# Side-chain changes in an antibody Fv against TsaE

A surface that mixes hydrophobic side chains with charges of both signs poses a chemical problem: a binder must cover the nonpolar parts while finding partners for the polar groups it shields from water. Here that surface is a mostly helical site, edged by loops, on the tRNA threonylcarbamoyladenosine biosynthesis protein TsaE from Armatimonadota.

Target sequence: MSQFLATEADTFELARTYAPLWRAGDLVLLQGPLGVGKTTFVRYVADAMGFEGPVRSPTFTLIQALPTDPPIAHVDLYRLSSAQNIGIEDYRATHLVIVEWPERAPELLEEEGAWLLRFSFVEGGRSVDVSRIGVAE

Starting Fv: VH: QVQLVQSGAEVKKPGASVKVSCKAFGYTFGFYVVHWVRQAPGQGLEWVGWIHFYEGLTNYAQKFQGRVTMTRDTSISTAYMELSRLRSDDTAVYYCAREILPYKEFDIWGQGTMVTVSS VL: DIQMTQSPSSVSASVGDRVTIACRASESILSLLNWYQQRPGKAPQLLIYAASRLQSGVPSRFSGSGSGTDFTLTINSLQPEDFATYYCQQSFLKYYTFGGGTKLEIK

Predicted complex (target, then binder):
């Protein structure tokens, strides 16, 4: 499903629409250029799950756990220099795992049932395509 | 003991504007979204839009784009809906409602504000 | 915008009857559908959320089912206080559209 995001309110609405569908054990992959709104989307997902604190991309630590319900493991692979998958497995059973820059660990993009959100800049705002890996459109 | 209390009935002429208030008691709106829904006499419910009380983000139904403005005053836990360039078919009861997560249901509704537009 | 089509627009039934009200979305809304009851002269009240979850304090004779595009509200053993208009409402994307309503009249 492809959708135009004219304002930040549209990104807020996107997060509140999909957050109720996600549970511990789910994998959500966020692709798109720097500054397109991926971390903003994570902040709004966390808000929908009861978190009121700041959300920043965990660039140095790669993984930040957020005390939401379900708890979120927010992963940012931007600085990952190899296909090394440090610590993601520790969260997969107990957390909703949300990954920015999944192309840095391309095996994630082949995981069946994972949610894929592809953000892009377009005239007047952003666009997002929401799909599931291995599931027909 | 959560309540939403709306301002009183309004009578307006075509072309005027109306501003309806919705005050929360028993909680602050905080990080909650407030919806506005209207109902013309004898008709169904029609969604007007929402405002995020803390951040001030708004989303309006396409039909009301350019005529509706939603605002809030966080210091008094009050949300507002203003509708401009009124016409006779804007005559309706206007409700505010609180959204609750994670399923975005409207669990608490205001009592409604009758807005009558007559020439 | 996602259009919500509700049927029937009205129904007459007797106390004790089983009544089913249908709601159809123009595109999939997953399970993000709510049901409201509105008594004459009153604000709407939430009955069911997420297609099938009963709001606290709602009698168990009310039930909801469906997902995707087709949803139903069922009232088992209709009571006199169930005289009201019923609305479905999608909360999936952007616009929070309501069905046209079903007026339930007691014979």
């Amino acid at each position: 499903m492809s959708q135009f995001l004219a304002t930040e309110a549209d990104t807020f609405e996107l997060a509140r629409t999909y957050a109720p569908l996600w549970r511990a054990g789910d994998l959500v992959l966020l692709q798109g250029p720097l500054g397109v709104g991926k971390t903003t989307f994570v902040r709004y997902v966390a808000d929908a799950m009861g978190f009121e604190g700041p959300v920043r991309s965990p660039t140095f630590t790669l993984i930040q756990a957020l005390p939401t319900d379900p708890p979120i493991a927010h992963v940012d692979l931007y600085r990952l220099s190899s296909a090394q998958n440090i610590g993601i497995e520790d969260y997969r059973a107990t957390h909703l795992v949300i990954v920015e820059w999944p192309e840095r660990a391309p095996e994630l993009l082949e995981e069946e049932g994972a949610w894929l959100l592809r953000f892009s800049f377009v005239e007047g705002g952003r666009s997002v395509d929401v799909s599931r890996i291995g599931v027909a459109e | 003991q959560v309540q939403l209390v709306q301002s009183g009935a309004e009578v307006k002429k075509p072309g005027a504007s109306v501003k309806v208030s919705c005050k929360a008691f028993g909680y602050t709106f905080g990080f909650y979204v407030v919806h506005w829904v209207r109902q013309a006499p004898g008709q169904g419910l029609e969604w007007v839009g929402w405002i995020h009380f803390y951040e001030g983000l708004t989303n309006y139904a396409q039909k009301f784009q350019g005529r509706v403005t939603m605002t809030r005053d966080t210091s008094i836990s009050t949300a507002y809906m203003e509708l401009s360039r009124l016409r006779s078919d804007d005559t309706a009861v206007y409700y505010c409602a609180r959204e609750i997560l994670p399923y975005k249901e409207f669990d608490i509704w205001g009592q409604g504000t009758m807005v009558t537009v007559s020439s | 915008d996602i259009q919500m089509t509700q049927s029937p627009s009205s129904v007459s039934a007797s106390v004790g009857d089983r009544v089913t009200i249908a709601c159809r979305a123009s595109e999939s809304i997953l399970s993000l559908l709510n049901w409201y009851q509105q008594r004459p002269g009153k604000a709407p009240q939430l009955l069911i959320y997420a297609a099938s979850r009963l709001q606290s304090g709602v009698p168990s004779r009310f039930s909801g089912s469906g997902s995707g595009t087709d949803f139903t509200l069922t009232i088992n053993s209709l009571q006199p206080e169930d005289f009201a208009t019923y609305y479905c409402q999608q909360s999936f994307l952007k616009y929070y559209t309501f069905g046209g309503g079903t007026k339930l009249e007691i014979k």

All structures and outcomes here reflect a model's prediction of the interface, not laboratory measurements. Numbering is sequential along each chain rather than by an antibody scheme. Each step makes one change to the running best and is compared with it.

Step 1. Changing heavy-chain histidine 52 to tyrosine, in CDR-H2, brings a large predicted gain. Both rings rest against target Phe12, but tyrosine also hydrogen-bonds to target Asp47. Its hydroxyl probably lets one side chain serve both an aromatic surface and a nearby carboxylate. This variant becomes the running best.

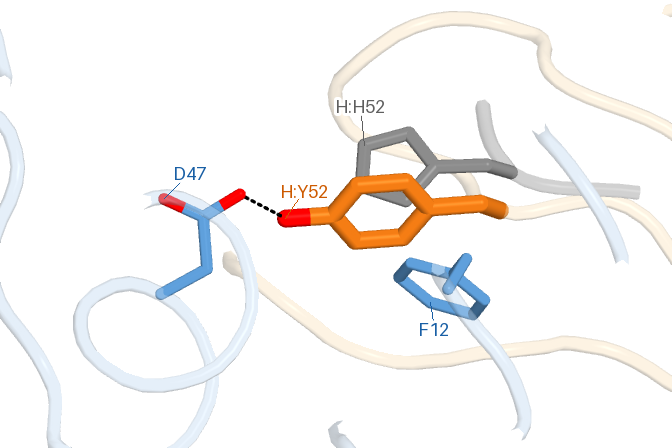
Heavy-chain histidine 52 to tyrosine beside target Phe12 and Asp47, with the old side chain gray, the new one orange and target residues blue. These views use one predicted model apiece and draw its polar contacts as dashes; the text counts only contacts that most of the models share.

Step 2. Heavy-chain phenylalanine 31 to lysine, in CDR-H1, is expected to help greatly. Phenylalanine lies against target Glu52 and has a backbone hydrogen bond to target Arg16. Lysine instead forms a salt bridge with target Asp47 and a hydrogen bond to the backbone of target Phe51. A flexible cation appears to suit this acidic patch better than a nonpolar ring. The change is kept.

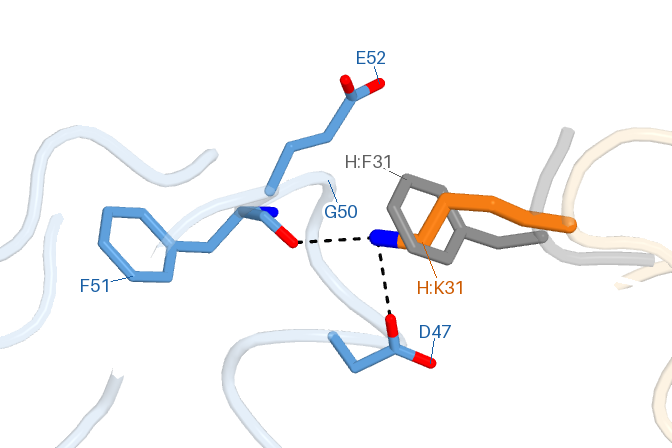
Heavy-chain phenylalanine 31 to lysine, with target Asp47, Phe51 and Glu52.

Step 3. For heavy-chain glutamate 99 to arginine, in CDR-H3, the predicted effect is strongly negative. Glutamate forms a salt bridge with target Arg16, whereas arginine hardly reaches that residue, and the Fv shifts on the target. Replacing an attractive charge pair with a repulsive one is the likely cause. Glutamate stays.

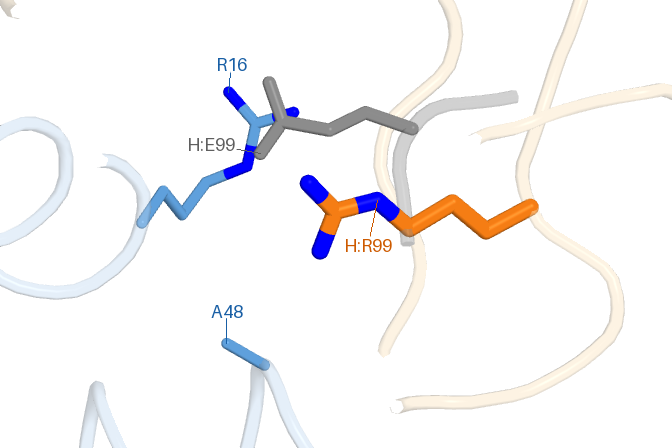
Heavy-chain glutamate 99 to arginine near target Arg16 and Ala48, with the old binder overlaid on the new pose.

Step 4. Heavy-chain lysine 31 to arginine leaves the prediction about level. Arginine keeps the salt bridge to target Asp47 and the bond to the backbone of target Phe51, adding one to the aspartate's backbone. Either long, positive side chain seems to serve, and the running best retains lysine.

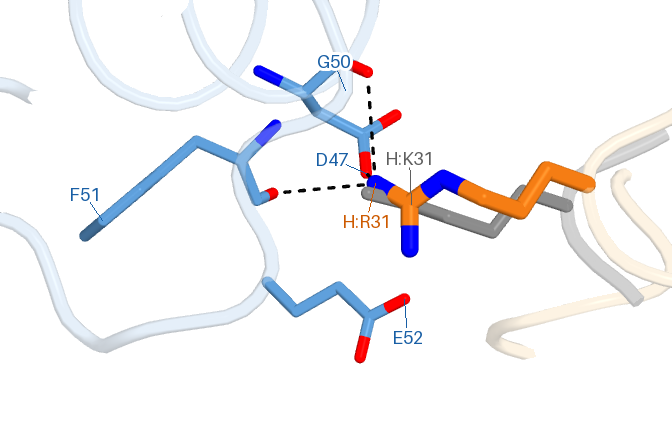
Heavy-chain lysine 31 to arginine, with target Asp47, Phe51 and Glu52.

Step 5. Changing heavy-chain lysine 31 to threonine gives a predicted loss. Threonine touches target Glu52 but makes neither of lysine's links to target Asp47 and Phe51, presumably because it is short and uncharged. The change is dropped.

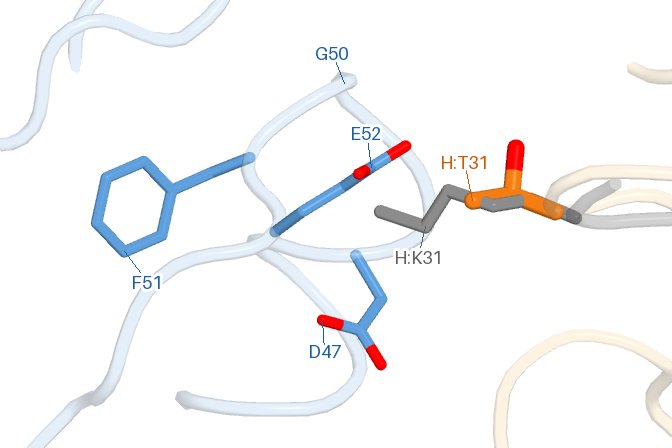
Heavy-chain lysine 31 to threonine, with target Asp47, Phe51 and Glu52.

Step 6. Heavy-chain tyrosine 52 to phenylalanine is expected to hurt badly. The ring still meets target Phe12, but both the packing and the hydrogen bond with target Asp47 disappear, and heavy-chain Asn59 loses contacts with target Ala9 and Glu13. Since only a hydroxyl is removed, this supports the reading that its hydrogen bond matters in step 1. Tyrosine remains.

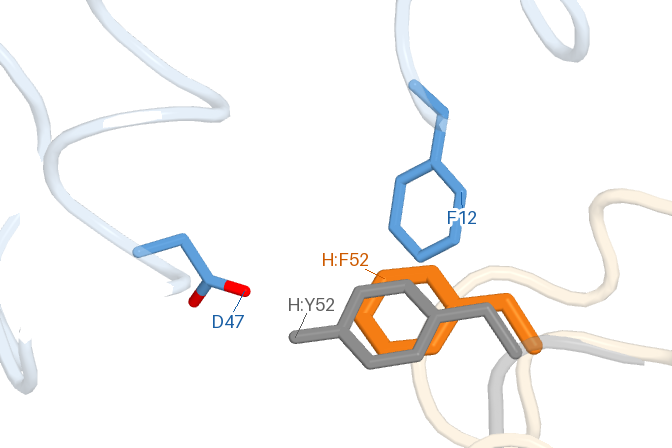
Heavy-chain tyrosine 52 to phenylalanine, with target Phe12 and Asp47.

Step 7. Shortening heavy-chain glutamate 55 to aspartate, in CDR-H2, has no clear predicted effect. Glutamate pairs with target Arg43 but also sits near the like charges of target Glu8 and Asp47. Aspartate makes no lasting contact, so the lost attraction and the relieved repulsion may roughly cancel. The running best is unchanged.

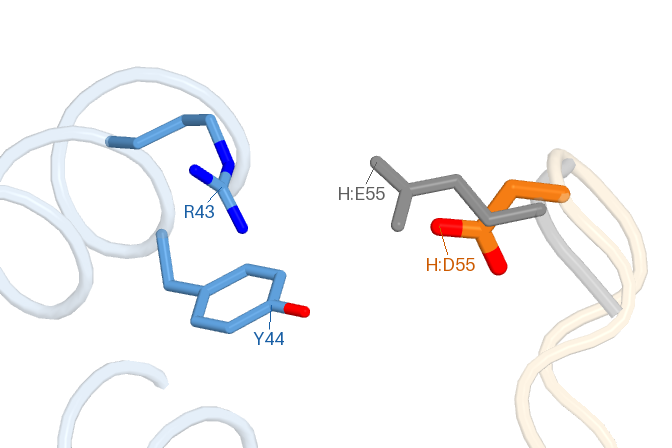
Heavy-chain glutamate 55 to aspartate, with target Arg43 and Tyr44.

Step 8. Light-chain tyrosine 96 to phenylalanine, in CDR-L3, is predicted to be about neutral. The hydrogen bond to target Glu13 goes, while the ring still leans on that residue and heavy-chain Lys104 gains a bond to its backbone. The same substitution is costly in step 6, so a hydroxyl's worth evidently depends on its setting. Tyrosine is retained.

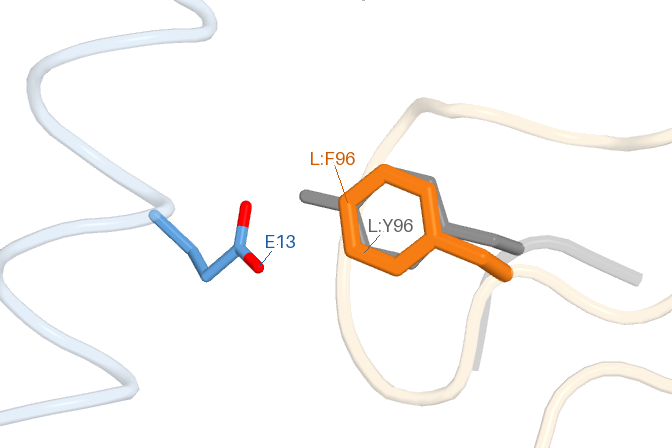
Light-chain tyrosine 96 to phenylalanine, with target Glu13.

Step 9. Changing heavy-chain proline 102 to lysine, in CDR-H3, yields a predicted gain. Proline sits against target Pro20, whereas lysine reaches target Asp69, forming a salt bridge and a hydrogen bond to its backbone. Pairing with this loop carboxylate plausibly explains the gain, though other contacts also rearrange, with heavy-chain Glu55 and Leu57 gaining contacts to target Tyr44. The lysine joins the running best.

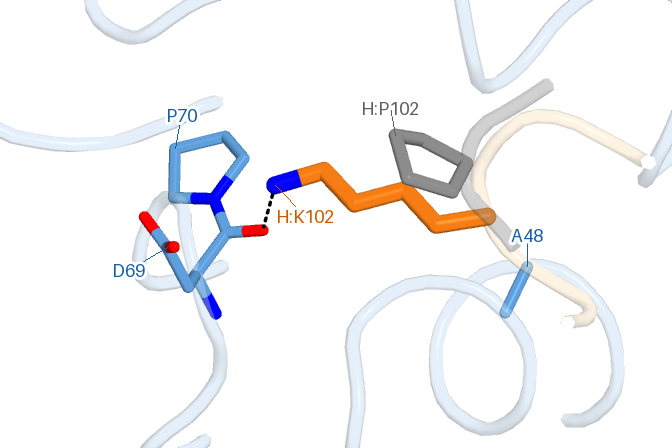
Heavy-chain proline 102 to lysine near target Ala48, Asp69 and Pro70, with the old binder overlaid on the new pose.

Step 10. With heavy-chain leucine 101 changed to phenylalanine, also in CDR-H3, the predicted effect is negative. Both side chains touch target Phe12, Arg16, Asp47 and Ala48, but the adjacent heavy-chain Lys102 loses its salt bridge to target Asp69. The bulkier ring may displace its neighbor without reaching anything new itself. Leucine stays.

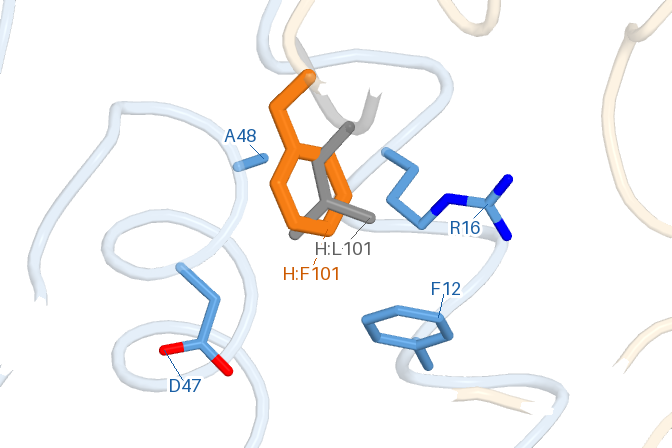
Heavy-chain leucine 101 to phenylalanine, among target Phe12, Arg16, Asp47 and Ala48.

Step 11. Heavy-chain glutamate 99 to aspartate is expected to make little difference. The shorter acid preserves the salt bridge to target Arg16. Together with step 3, this suggests that negative charge matters more here than exact length. The running best keeps glutamate.

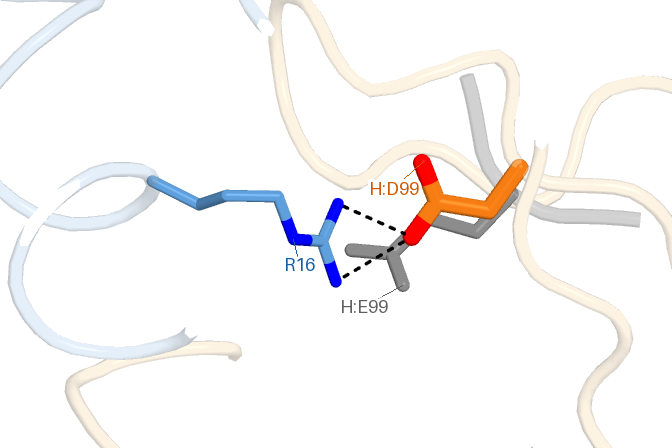
Heavy-chain glutamate 99 to aspartate, with target Arg16.

Step 12. Switching heavy-chain lysine 31 to glutamate is expected to hurt. The salt bridge and the bond to the target backbone vanish, and the new carboxylate lies close to target Asp47 and Glu52. The likely repulsion fits a preference for a cation at this position, and lysine is retained.

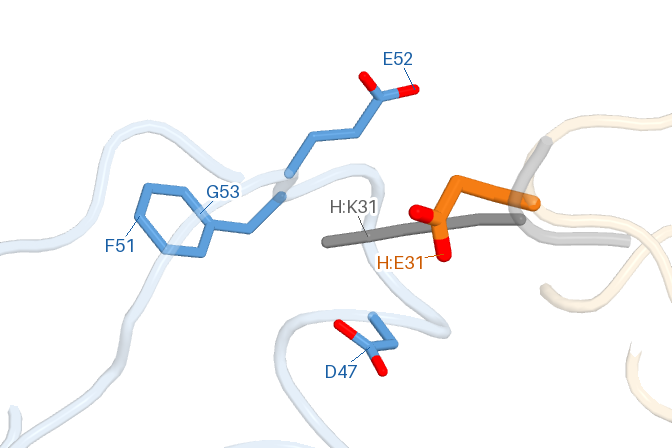
Heavy-chain lysine 31 to glutamate, with target Asp47, Phe51 and Glu52.

Step 13. Heavy-chain tryptophan 50 to valine, in CDR-H2, produces a predicted loss. The indole covers target Ala9, Phe12 and Glu13 and hydrogen-bonds to that glutamate, while valine has no stable contact. Heavy-chain Tyr52 takes up some of the vacated surface, but heavy-chain Lys31 loses its hold on target Asp47 and Phe51. The large ring may therefore help position other contacts as well as making its own. Tryptophan stays.

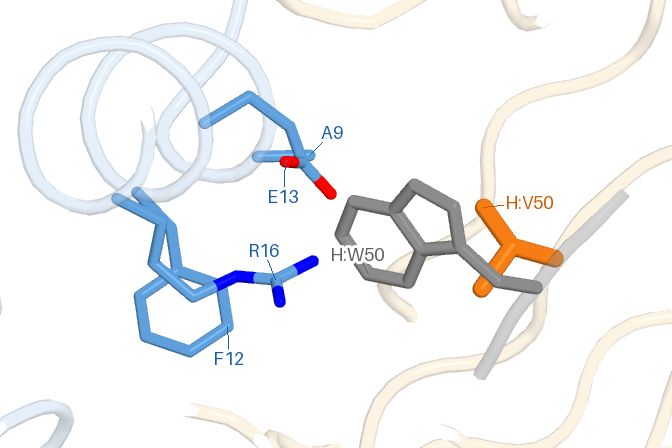
Heavy-chain tryptophan 50 to valine, with target Ala9, Phe12, Glu13 and Arg16.

Step 14. Changing heavy-chain leucine 57 to isoleucine, in CDR-H2, scarcely moves the prediction. Leucine touches target Glu8, Phe12 and Tyr44, and isoleucine keeps only the phenylalanine contact, which suggests that the others contribute little. Leucine carries forward.

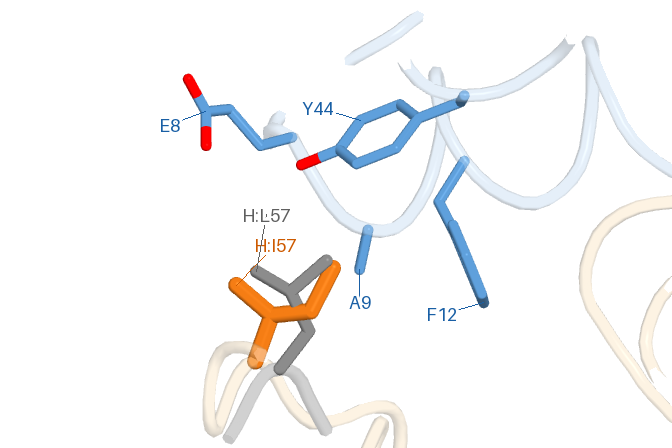
Heavy-chain leucine 57 to isoleucine, with target Glu8, Phe12 and Tyr44.

Step 15. For light-chain lysine 94 to glutamine, in CDR-L3, the predicted effect is roughly neutral. Lysine forms a salt bridge with target Asp10, while glutamine settles against target Glu13. The new packing may compensate, or the charge pair may be worth little, as is common for salt bridges open to water. The change is not adopted.

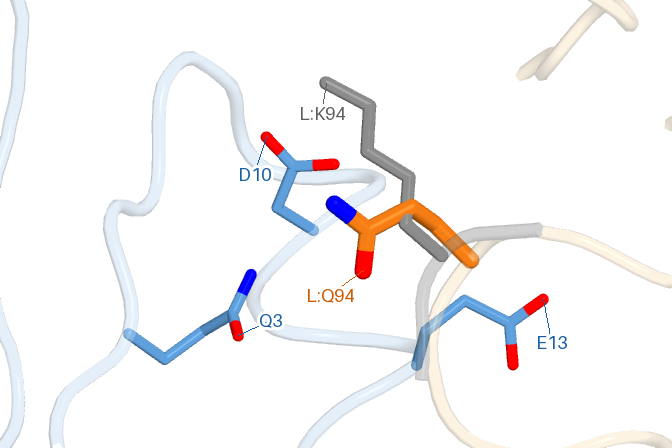
Light-chain lysine 94 to glutamine, with target Gln3, Asp10 and Glu13.

Step 16. Heavy-chain tyrosine 103 to arginine, in CDR-H3, results in a predicted loss. Tyrosine lies against target Pro20, and arginine finds no consistent partner. Aromatic faces pair well with proline rings, so losing that contact is a reasonable explanation. Tyrosine is kept.

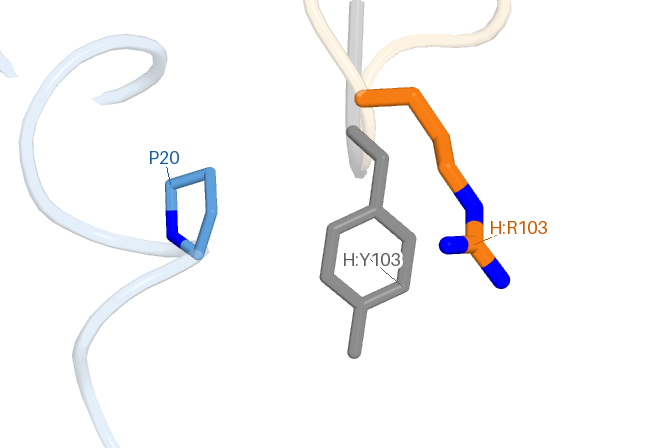
Heavy-chain tyrosine 103 to arginine, with target Pro20.

The best design overall carries three heavy-chain changes: histidine 52 to tyrosine, phenylalanine 31 to lysine and proline 102 to lysine. It shows a large predicted gain over the start, and its interface is modelled with confidence.

Final Fv: VH: QVQLVQSGAEVKKPGASVKVSCKAFGYTFGKYVVHWVRQAPGQGLEWVGWIYFYEGLTNYAQKFQGRVTMTRDTSISTAYMELSRLRSDDTAVYYCAREILKYKEFDIWGQGTMVTVSS VL: DIQMTQSPSSVSASVGDRVTIACRASESILSLLNWYQQRPGKAPQLLIYAASRLQSGVPSRFSGSGSGTDFTLTINSLQPEDFATYYCQQSFLKYYTFGGGTKLEIK

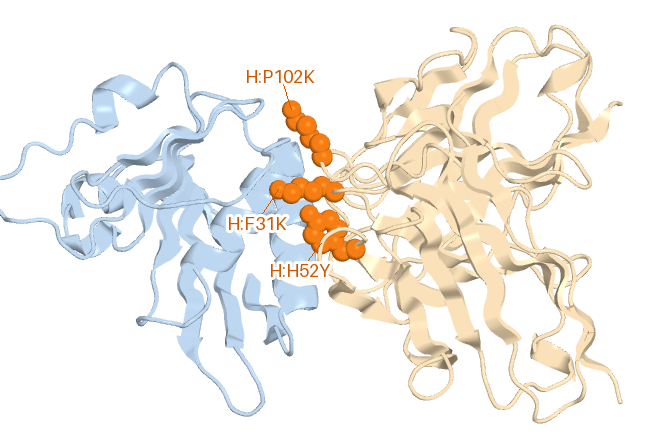
The final complex, with the target pale blue, the binder pale orange and the side chains that differ from the start as orange spheres.

Against this target, the predictions favor a packed center surrounded by matched charges, with the heavy chain carrying the positions most sensitive to change. Around target Phe12, they favor the broad ring of heavy-chain Trp50, leucine over phenylalanine at heavy-chain 101, and especially heavy-chain Tyr52, whose hydroxyl reaches target Asp47. Heavy-chain Tyr103 supplies a ring for target Pro20. The preferred charges are lysine or arginine at heavy-chain 31 for target Asp47, either acid at heavy-chain 99 for target Arg16, and lysine at heavy-chain 102 for target Asp69.

Heavy-chain 55 and 57 and light-chain 94 and 96 tolerate the one alternative tried at each. On the heavy chain, the predictions argue against reversing the charge at 31 or 99, placing a neutral residue at 31, removing the hydroxyl at 52, adding bulk at 101, or giving up the rings at 50 and 103.